Designing a nanobody against a DUF6894 family protein

How do you hold a surface that is both charged and oily? That is the problem at this site on a DUF6894 family protein from Lichenihabitans sp. Uapishka_5. Acidic and basic side chains lie close to leucines, isoleucines and aromatic rings, and a binder must pay for each polar group it takes out of water. Ours is a nanobody of 119 residues. Every structure here, like every gain, loss or tie, is a computational estimate rather than a measurement.

Here is the target: MPFLFIHLRDSEYCARDEGAEFDTPEAALAFGVKGAVALASEEIGKGHQGTAIVVNIEQEDGTRLLTSAVAVSVSPLMAVESYDIILQ

Here is the starting nanobody: EVQLQESGGGLVQAGGSLRLSCAASGRTFDTNVMGWFRQAPGKEREFVAEIFLRRGRTYYADSVKGRFTISRDNAKNTVYLQMNSLKPEDTAVYYCAARQQFARDFQYWGQGTQVTVSS

Folding the sequences together gives this model.
């Protein structure tokens, strides 16, 4: 099982990680995305209108295996978008 | 609710050593990072060290690398800060803090313990 690091970052912050074993890099990414959703929810709760968090899956030597992003935004009630979730 | 209690502060001569302890109670599964901050009078609180409790990975401020060591005893829910080669500049109130693995900010704080290093 590979030992992988999950790094969450936005424009002002890069979270440190201690690493863990995962079945695959994709499993690590799924776990990191859950963490990014939680972090984004916390930032929205502080009153931010939106946030974007990059999730990087890396080996110990810094080699990047996968990357993804979680973006959350709060839209006005009268927005033209077809789908809003509760993001206030 | 997580509660943190520091101990081990005091007066010490420059070049001396001191060990701080921080006992945690009410810690949840997802609160797995603990650390130390310090604040001298009239200065902003600054990061000193942190430790990830599950695997023990540590991070230090550049100003204390090589002199301070953070460690943990998970059975006692306690972290330690061994401070060696103390300087007058290390004089501050030292705060224990805790956070979740991916949290930006430390959510839980102790009341602080005074460390005074005399020249």
């Amino acid at each position: 099982m590979p030992f992988l690091f999950i790094h969450l970052r936005d424009s002002e912050y890069c979270a440190r990680d201690e690493g863990a074993e995962f079945d695959t890099p994709e499993a690590a990414l799924a776990f990191g995305v859950k963490g990014a959703v939680a972090l984004a929810s916390e930032e929205i709760g502080k009153g931010h209108q939106g946030t974007a968090i990059v999730v990087n899956i890396e080996q110990e030597d810094g080699t990047r295996l996968l990357t993804s992003a979680v973006a959350v935004s709060v839209s006005p009630l009268m927005a033209v978008e077809s789908y809003d979730i509760i993001l206030q | 609710e997580v509660q943190l209690q520091e101990s081990g502060g005091g007066l010490v001569q420059a070049g001396g050593s001191l060990r701080l302890s921080c006992a945690a109670s009410g810690r949840t599964f997802d609160t797995n990072v603990m650390g130390w901050f310090r604040q001298a009078p009239g200065k902003e609180r600054e990061f000193v060290a942190e430790i990830f409790l599950r695997r023990g990975r540590t991070y230090y401020a550049d100003s204390v690398k090589g002199r301070f060591t953070i460690s943990r005893d998970n059975a006692k829910n306690t972290v330690y800060l061994q401070m060696n080669s103390l300087k007058p500049e290390d004089t501050a109130v030292y705060y224990c803090a805790a956070r979740q693995q991916f949290a930006r900010d430390f959510q839980y704080w102790g009341q602080g313990t005074q460390v005074t290093v005399s020249s």

Numbering runs sequentially along each chain, with no antibody scheme. Each round mutates the best design so far, which we call the template.

Round 1. We begin with F52H/R54S/Q107H, and the predicted hold on the target is looser. In the template, F52 of CDR2 lies against target loop residues R16, D17 and E18, while binder R54 and Q107 only graze target E18 and E42. The variant has no reliable placement. Replacing F52 is the natural suspect, but we cannot separate the mutations.

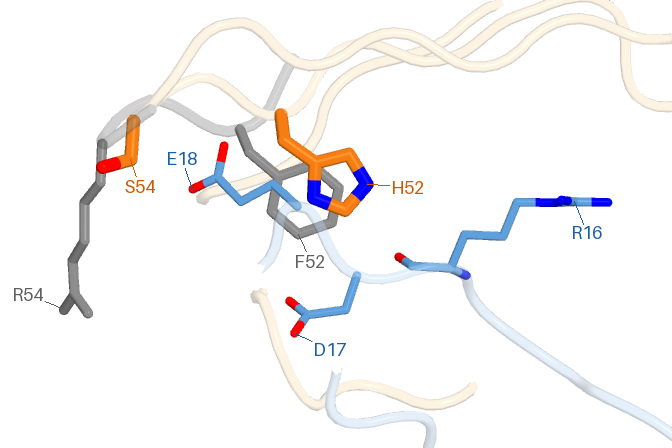
F52H and R54S near target R16, D17 and E18, with old side chains gray, new ones orange and target residues blue. Throughout, dashed lines are the polar contacts of just the one model drawn; some don't hold up in repeat predictions, and the text doesn't count them.

Round 2. The F102P mutation is predicted to hurt binding. F102, in CDR3, rests on a nonpolar patch formed by the target's strand residues I6 and L8 and helix residues F31 and G35. Proline offers much less surface and constrains the backbone. Either could matter, though the variant's pose is uncertain.

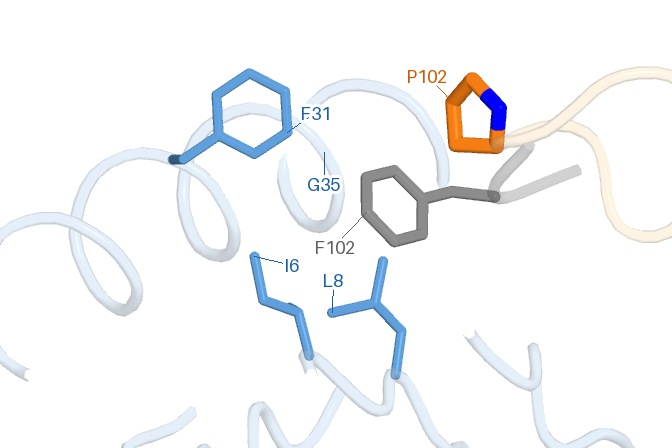
F102P beside target I6, L8, F31 and G35.

Round 3. With R57M/Y59S/R104E, modelled affinity falls below the template's. Binder R57 normally leans on target F5 and E18, and binder Y59 touches target R16 and hydrogen bonds to the D17 backbone. Binder R104 forms salt bridges with target D10 and E43, which glutamate would plausibly repel. Without a dependable pose, we cannot divide the blame.

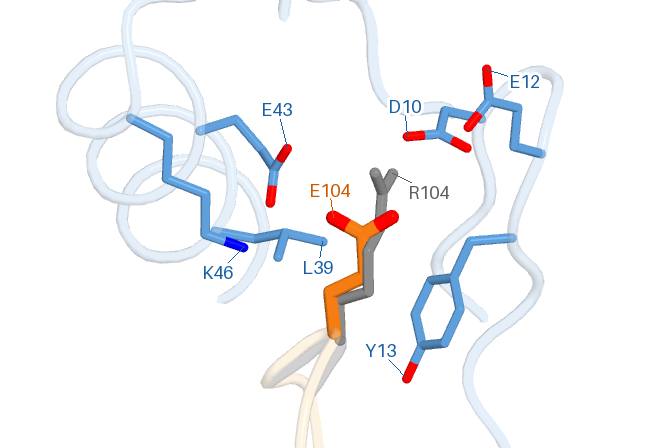
R104E, laid onto the template's pose, near target D10, Y13 and E43.

Round 4. For A103G we compute weaker binding. A103 in CDR3 hydrogen bonds to target Y13 through its backbone, which glycine could also do, so that contact does not explain the loss. Perhaps the loop becomes too flexible, but we have no trustworthy structure to check.

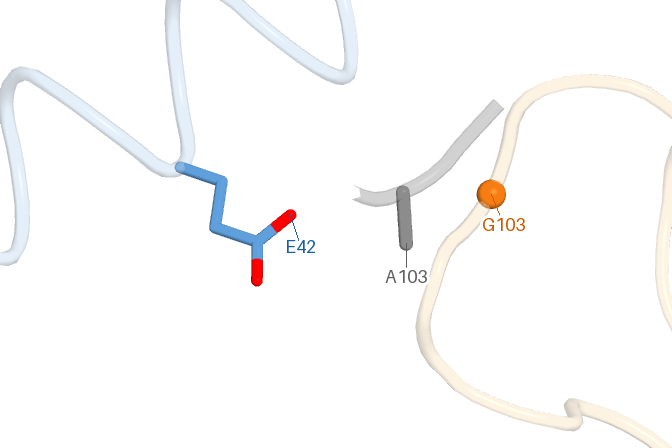
A103G near target E42.

Round 5. Provided F102W is present, this template's hold is expected to loosen. Tryptophan keeps an aromatic face for target I6, L8, F31 and G35, yet the variant finds no convincing pose. The larger ring may be hard to seat with CDR3 as it stands.

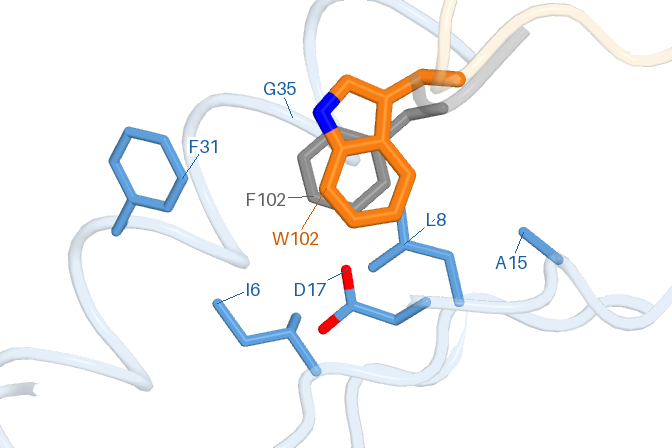
F102W among target I6, L8, F31 and G35.

Round 6. The thing to know about F102E is that it weakens the predicted interaction. The ring that covers the target's nonpolar patch gives way to a carboxylate. The geometry is unresolved, but burying a charge among those side chains is likely to be costly.

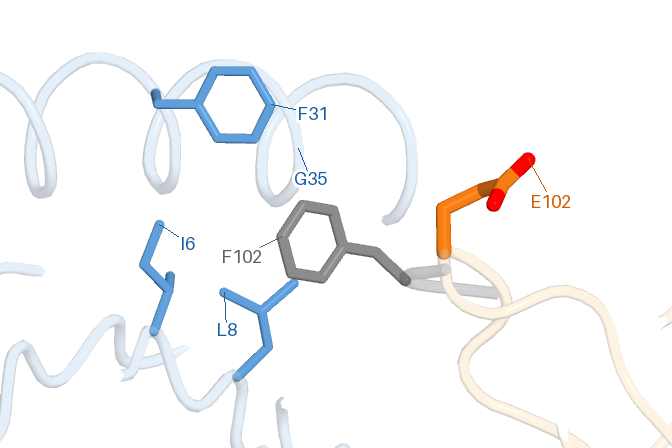
F102E beside target I6, L8, F31 and G35.

Round 7. Next comes R54F/R55K/R57K, all in CDR2, and the modelled grip is looser. Binder R54 has little contact to lose, but R55 lies on target F3 and E18 and hydrogen bonds with E18 and G19, while binder R57 covers target F5 and E18. Lysine keeps the charge without arginine's flat guanidinium group. That may matter, although the mutations come together and the pose is unclear. Our template is still the starting design.

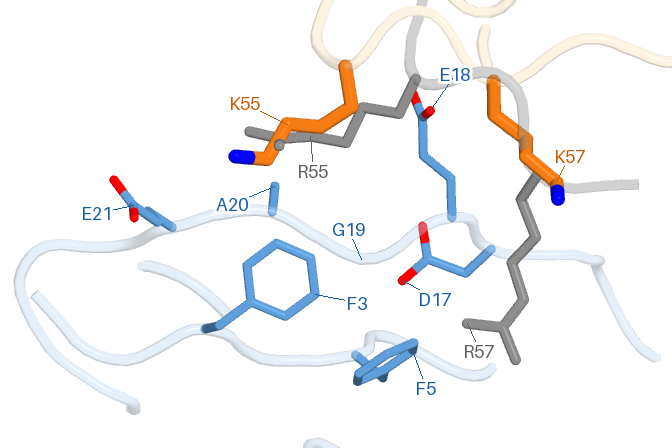
R55K and R57K near target F3, F5, E18 and G19.

Round 8. The A103F/R104F/D105H combination is predicted to help binding greatly. CDR3 gives up its salt bridges to target D10, E43 and K46 and its backbone hydrogen bond to target Y13. In exchange, binder F103 lies on the target helix at A38, L39 and E42. Binder F104 nestles among target L8, R9, D10, Y13, C14, A15, L39 and I53, and binder H105 meets target Y13. Burying this much surface probably pays better than ion pairs that compete with water. The credit belongs to the set, which becomes the template.

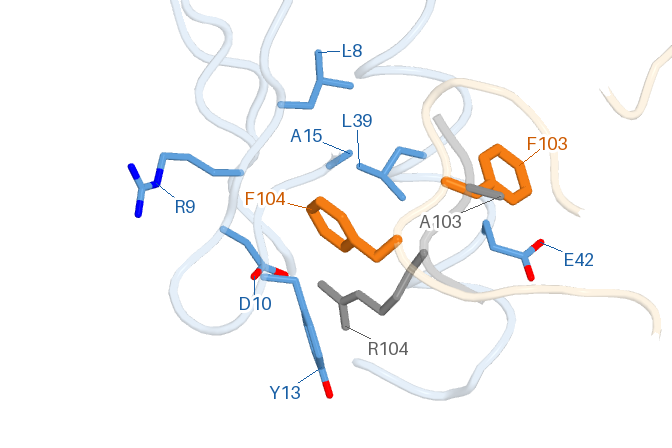
R104F and A103F among target L8, D10, Y13, L39 and E42.

Round 9. With R99K, predicted affinity improves over the template. R99 in CDR3 only brushes target R16, and K99 makes no lasting target contact. Easing repulsion between neighbouring positive charges is one possibility, but no new contact explains the gain. We carry K99 forward.

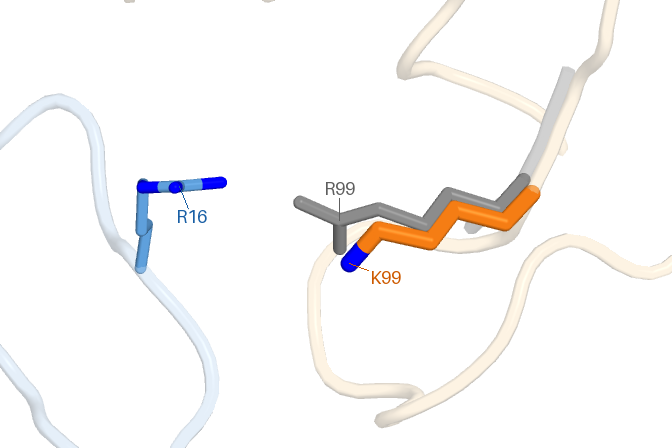
R99K near target R16.

Round 10. For R57S we compute essentially unaltered binding. The binder loses arginine's packing on target F5 and the salt bridge it makes to target E60 in this template, while serine hydrogen bonds to target E18. Elsewhere, framework F47 leaves target R16, and binder G56 and Y59 lose hydrogen bonds to target E18 and D17. The new bonds may roughly offset these losses. The template keeps R57.

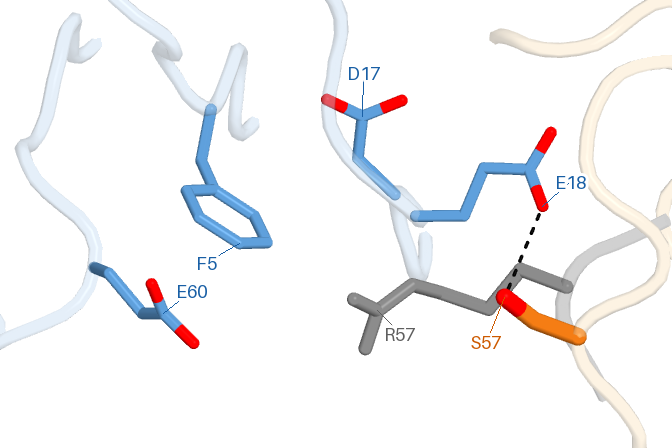
R57S near target F5, D17, E18 and E60.

Round 11. Put F52I in place, and the hold is expected to loosen sharply. The binder's flat ring spans target R16, D17 and E18, whereas the isoleucine variant cannot be placed with confidence. Both side chains are hydrophobic, so we infer that shape matters against this loop.

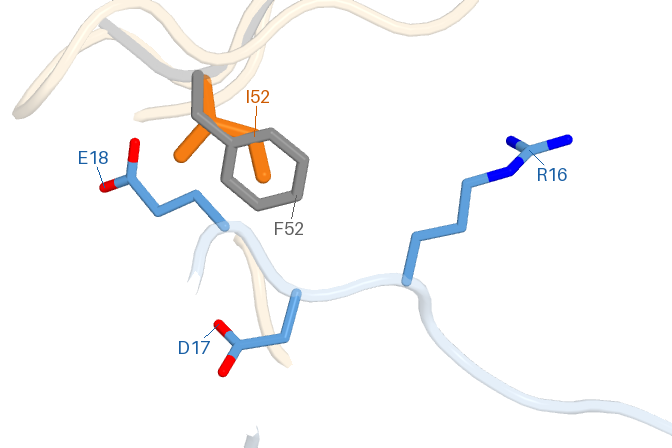
F52I, laid onto the template's pose, beside target R16, D17 and E18.

Round 12. What to know about F104M is that it greatly weakens the modelled interaction. Methionine still reaches target L8, R9, D10, A15 and L39, but misses Y13, C14 and I53. Other contacts shift too: binder R54 gains a salt bridge to target E18, while binder R55 and G56 lose their backbone hydrogen bonds to it. A slim, flexible chain apparently fills this space less well than a ring.

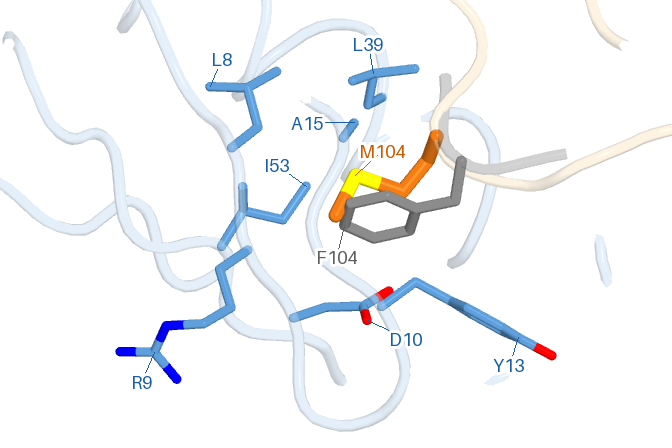
F104M among target L8, Y13, A15, L39 and I53.

Round 13. Now take R57S/F102W/Q107R, for which the predicted hold is looser. Binder W102 covers the same patch as F102, and R107 in CDR3 adds a salt bridge to target E42. Binder S57 again trades target F5 and E60 for bonds to E18, with the same losses at binder F47, G56 and Y59. Since R57S alone is about neutral, we cannot pin the decline on it.

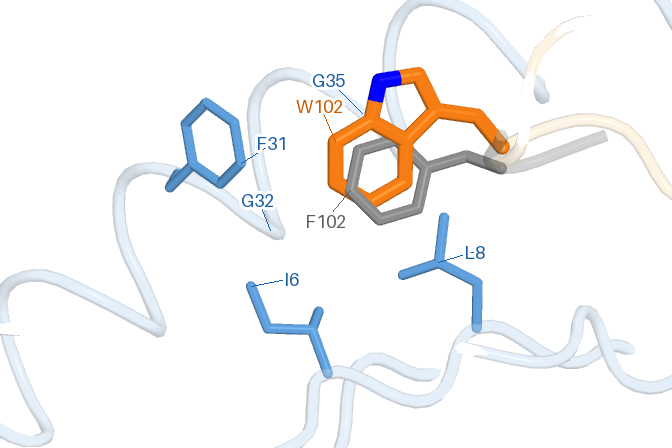
F102W beside target I6, L8, F31, G32 and G35.

Round 14. The Q101R/F102W/Q107R combination is predicted to be about neutral for binding. At CDR3 position 101, a hydrogen bond to target D17 becomes a salt bridge. Binder R107 pairs with target E42, and binder W102 keeps the nonpolar contacts. The added ion pairs bring no net gain, perhaps because water already solvates those charges well. The template stays.

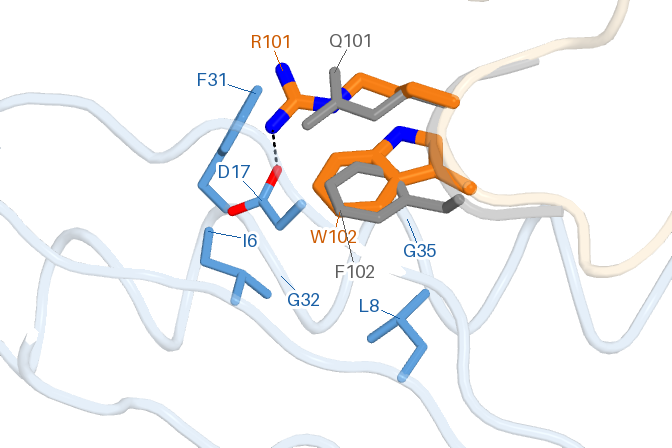
F102W and Q101R near target I6, L8, D17 and F31.

Round 15. With F103N, computed affinity drops far below the template's. Phenylalanine covers target A38, L39 and E42, but asparagine merely skims A15 and E42. Binder F102 also loses target I6, and contacts from binder F47 and G56 disappear. We infer that the ring both covers the helix and helps seat its neighbours.

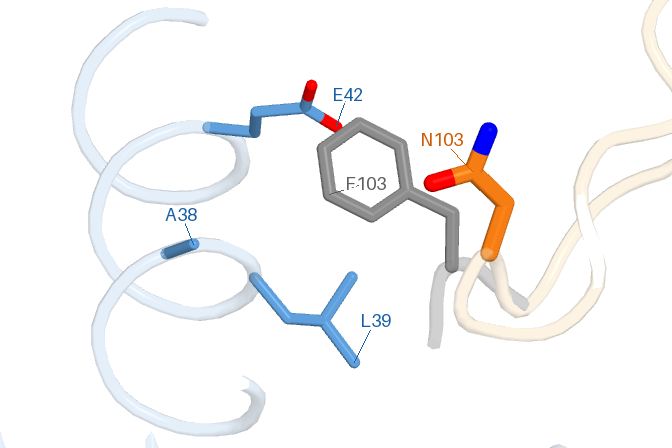
F103N beside target A38, L39 and E42.

Round 16. For R57S/Q101R/F102W we compute weaker binding. Binder R101 pairs with target D17, and binder W102 occupies the usual patch. Binder S57 hydrogen bonds to target E18 but gives up F5 and E60, and binder F47, G56 and Y59 again lose contacts. Together with round 13, this suggests that serine is less well tolerated alongside W102, though that pair is not isolated.

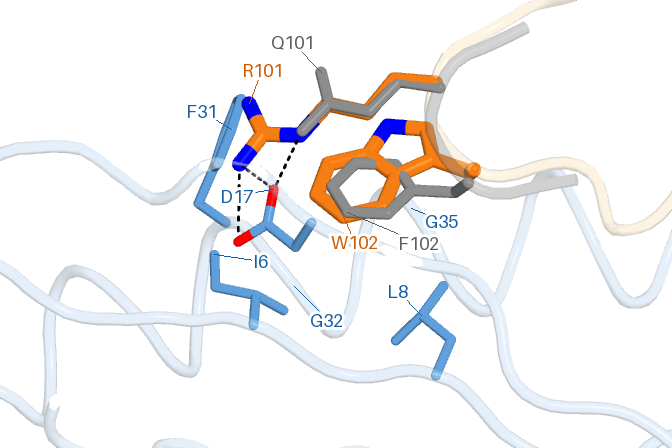
F102W and Q101R with target I6, L8, D17, F31 and G35.

Round 17. Provided F52W/R57K/F104Y is present, the hold is expected to loosen markedly. These mutations enlarge the ring lying on target R16 to E18, replace the arginine that reaches target F5 and E60, and add a hydroxyl to the closely surrounded binder F104. Crowding or a buried polar group could be responsible, but no credible pose emerges to tell us.

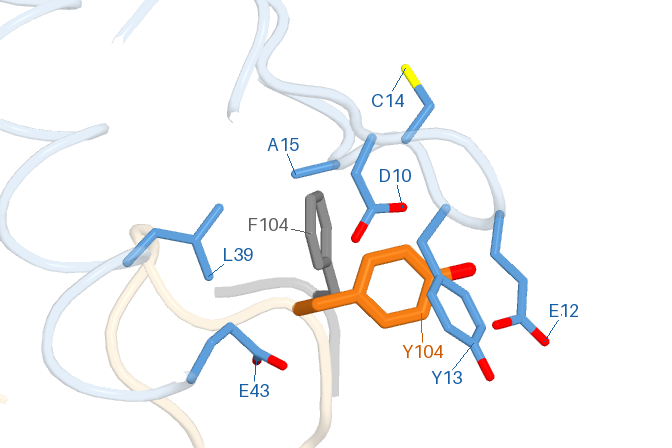
F104Y, laid onto the template's pose, near target D10, Y13, L39 and E43.

Round 18. The thing to know about N32D/Q101R/F102W is that it strengthens the predicted interaction. Binder R101 bridges to target D17, and binder W102 rests on target I6, L8, F31 and G35, although binder F103 slips off target A38. Position 32, in CDR1, has no stable target contact before or after. Compared with round 14, this variant both adds D32 and keeps Q107, so neither difference is isolated, and the contacts leave the gain unexplained. All three mutations enter the template.

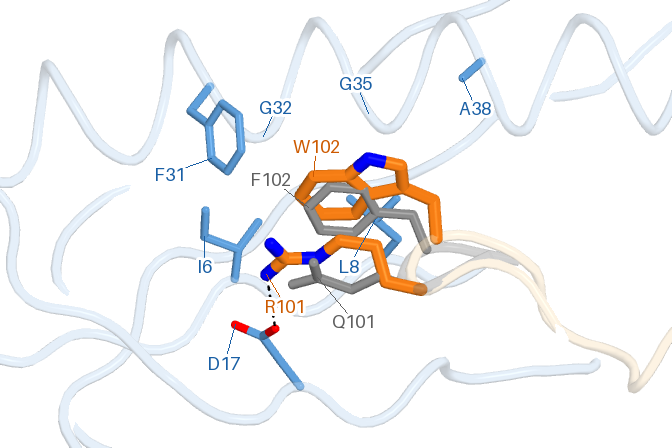
F102W and Q101R near target I6, L8, D17, F31 and A38.

Round 19. The mutation is E50D, and the modelled hold is looser. Either acid at this CDR2 position forms a salt bridge with target R16, but with aspartate, framework F47 no longer touches that arginine. The shorter chain may draw target R16 into a less favorable position. We keep E50.

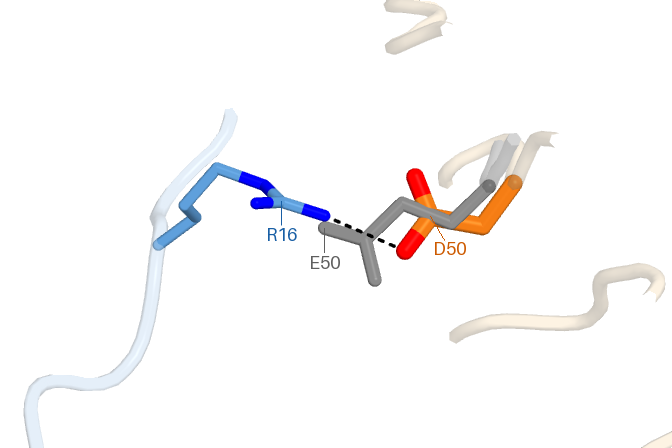
E50D beside target R16.

The best design is therefore the one from round 18. It carries N32D/R99K/Q101R/F102W/A103F/R104F/D105H and is predicted to bind far better than the start, with a confidently modelled interface.

Here is its sequence: EVQLQESGGGLVQAGGSLRLSCAASGRTFDTDVMGWFRQAPGKEREFVAEIFLRRGRTYYADSVKGRFTISRDNAKNTVYLQMNSLKPEDTAVYYCAAKQRWFFHFQYWGQGTQVTVSS

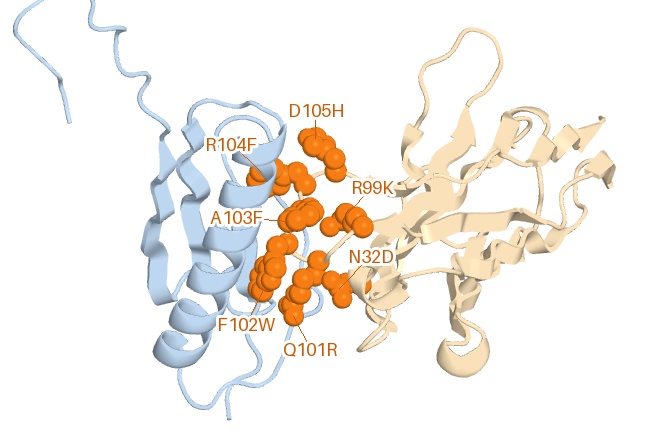
The final complex, with the target pale blue, the binder pale orange and side chains that differ from the start as orange spheres.

So what does this target want? The predictions favor an aromatic run in CDR3. Phenylalanine at binder position 103 covers the target helix, and phenylalanine at 104 fills the space between strand, loop and helix, with H105 alongside. Binder position 102 calls for a ring against target I6, L8, F31 and G35, either phenylalanine or, in some combinations, tryptophan. Lysine is preferred to arginine at binder position 99, while D32 and R101 are supported only as part of a set.

In CDR2, the predictions favor F52 across the target's R16 to E18 loop and the full reach of E50 toward target R16. Binder R55, G56, R57 and Y59 supply the surrounding hydrogen bonds, and serine at 57 is tolerated as a lone mutation. The substitutions to avoid are proline or an acid at 102, glycine or asparagine at 103, methionine at 104, isoleucine at 52 and aspartate at 50. And although the target is rich in charge, the predictions reward well-fitted rings more clearly than extra salt bridges.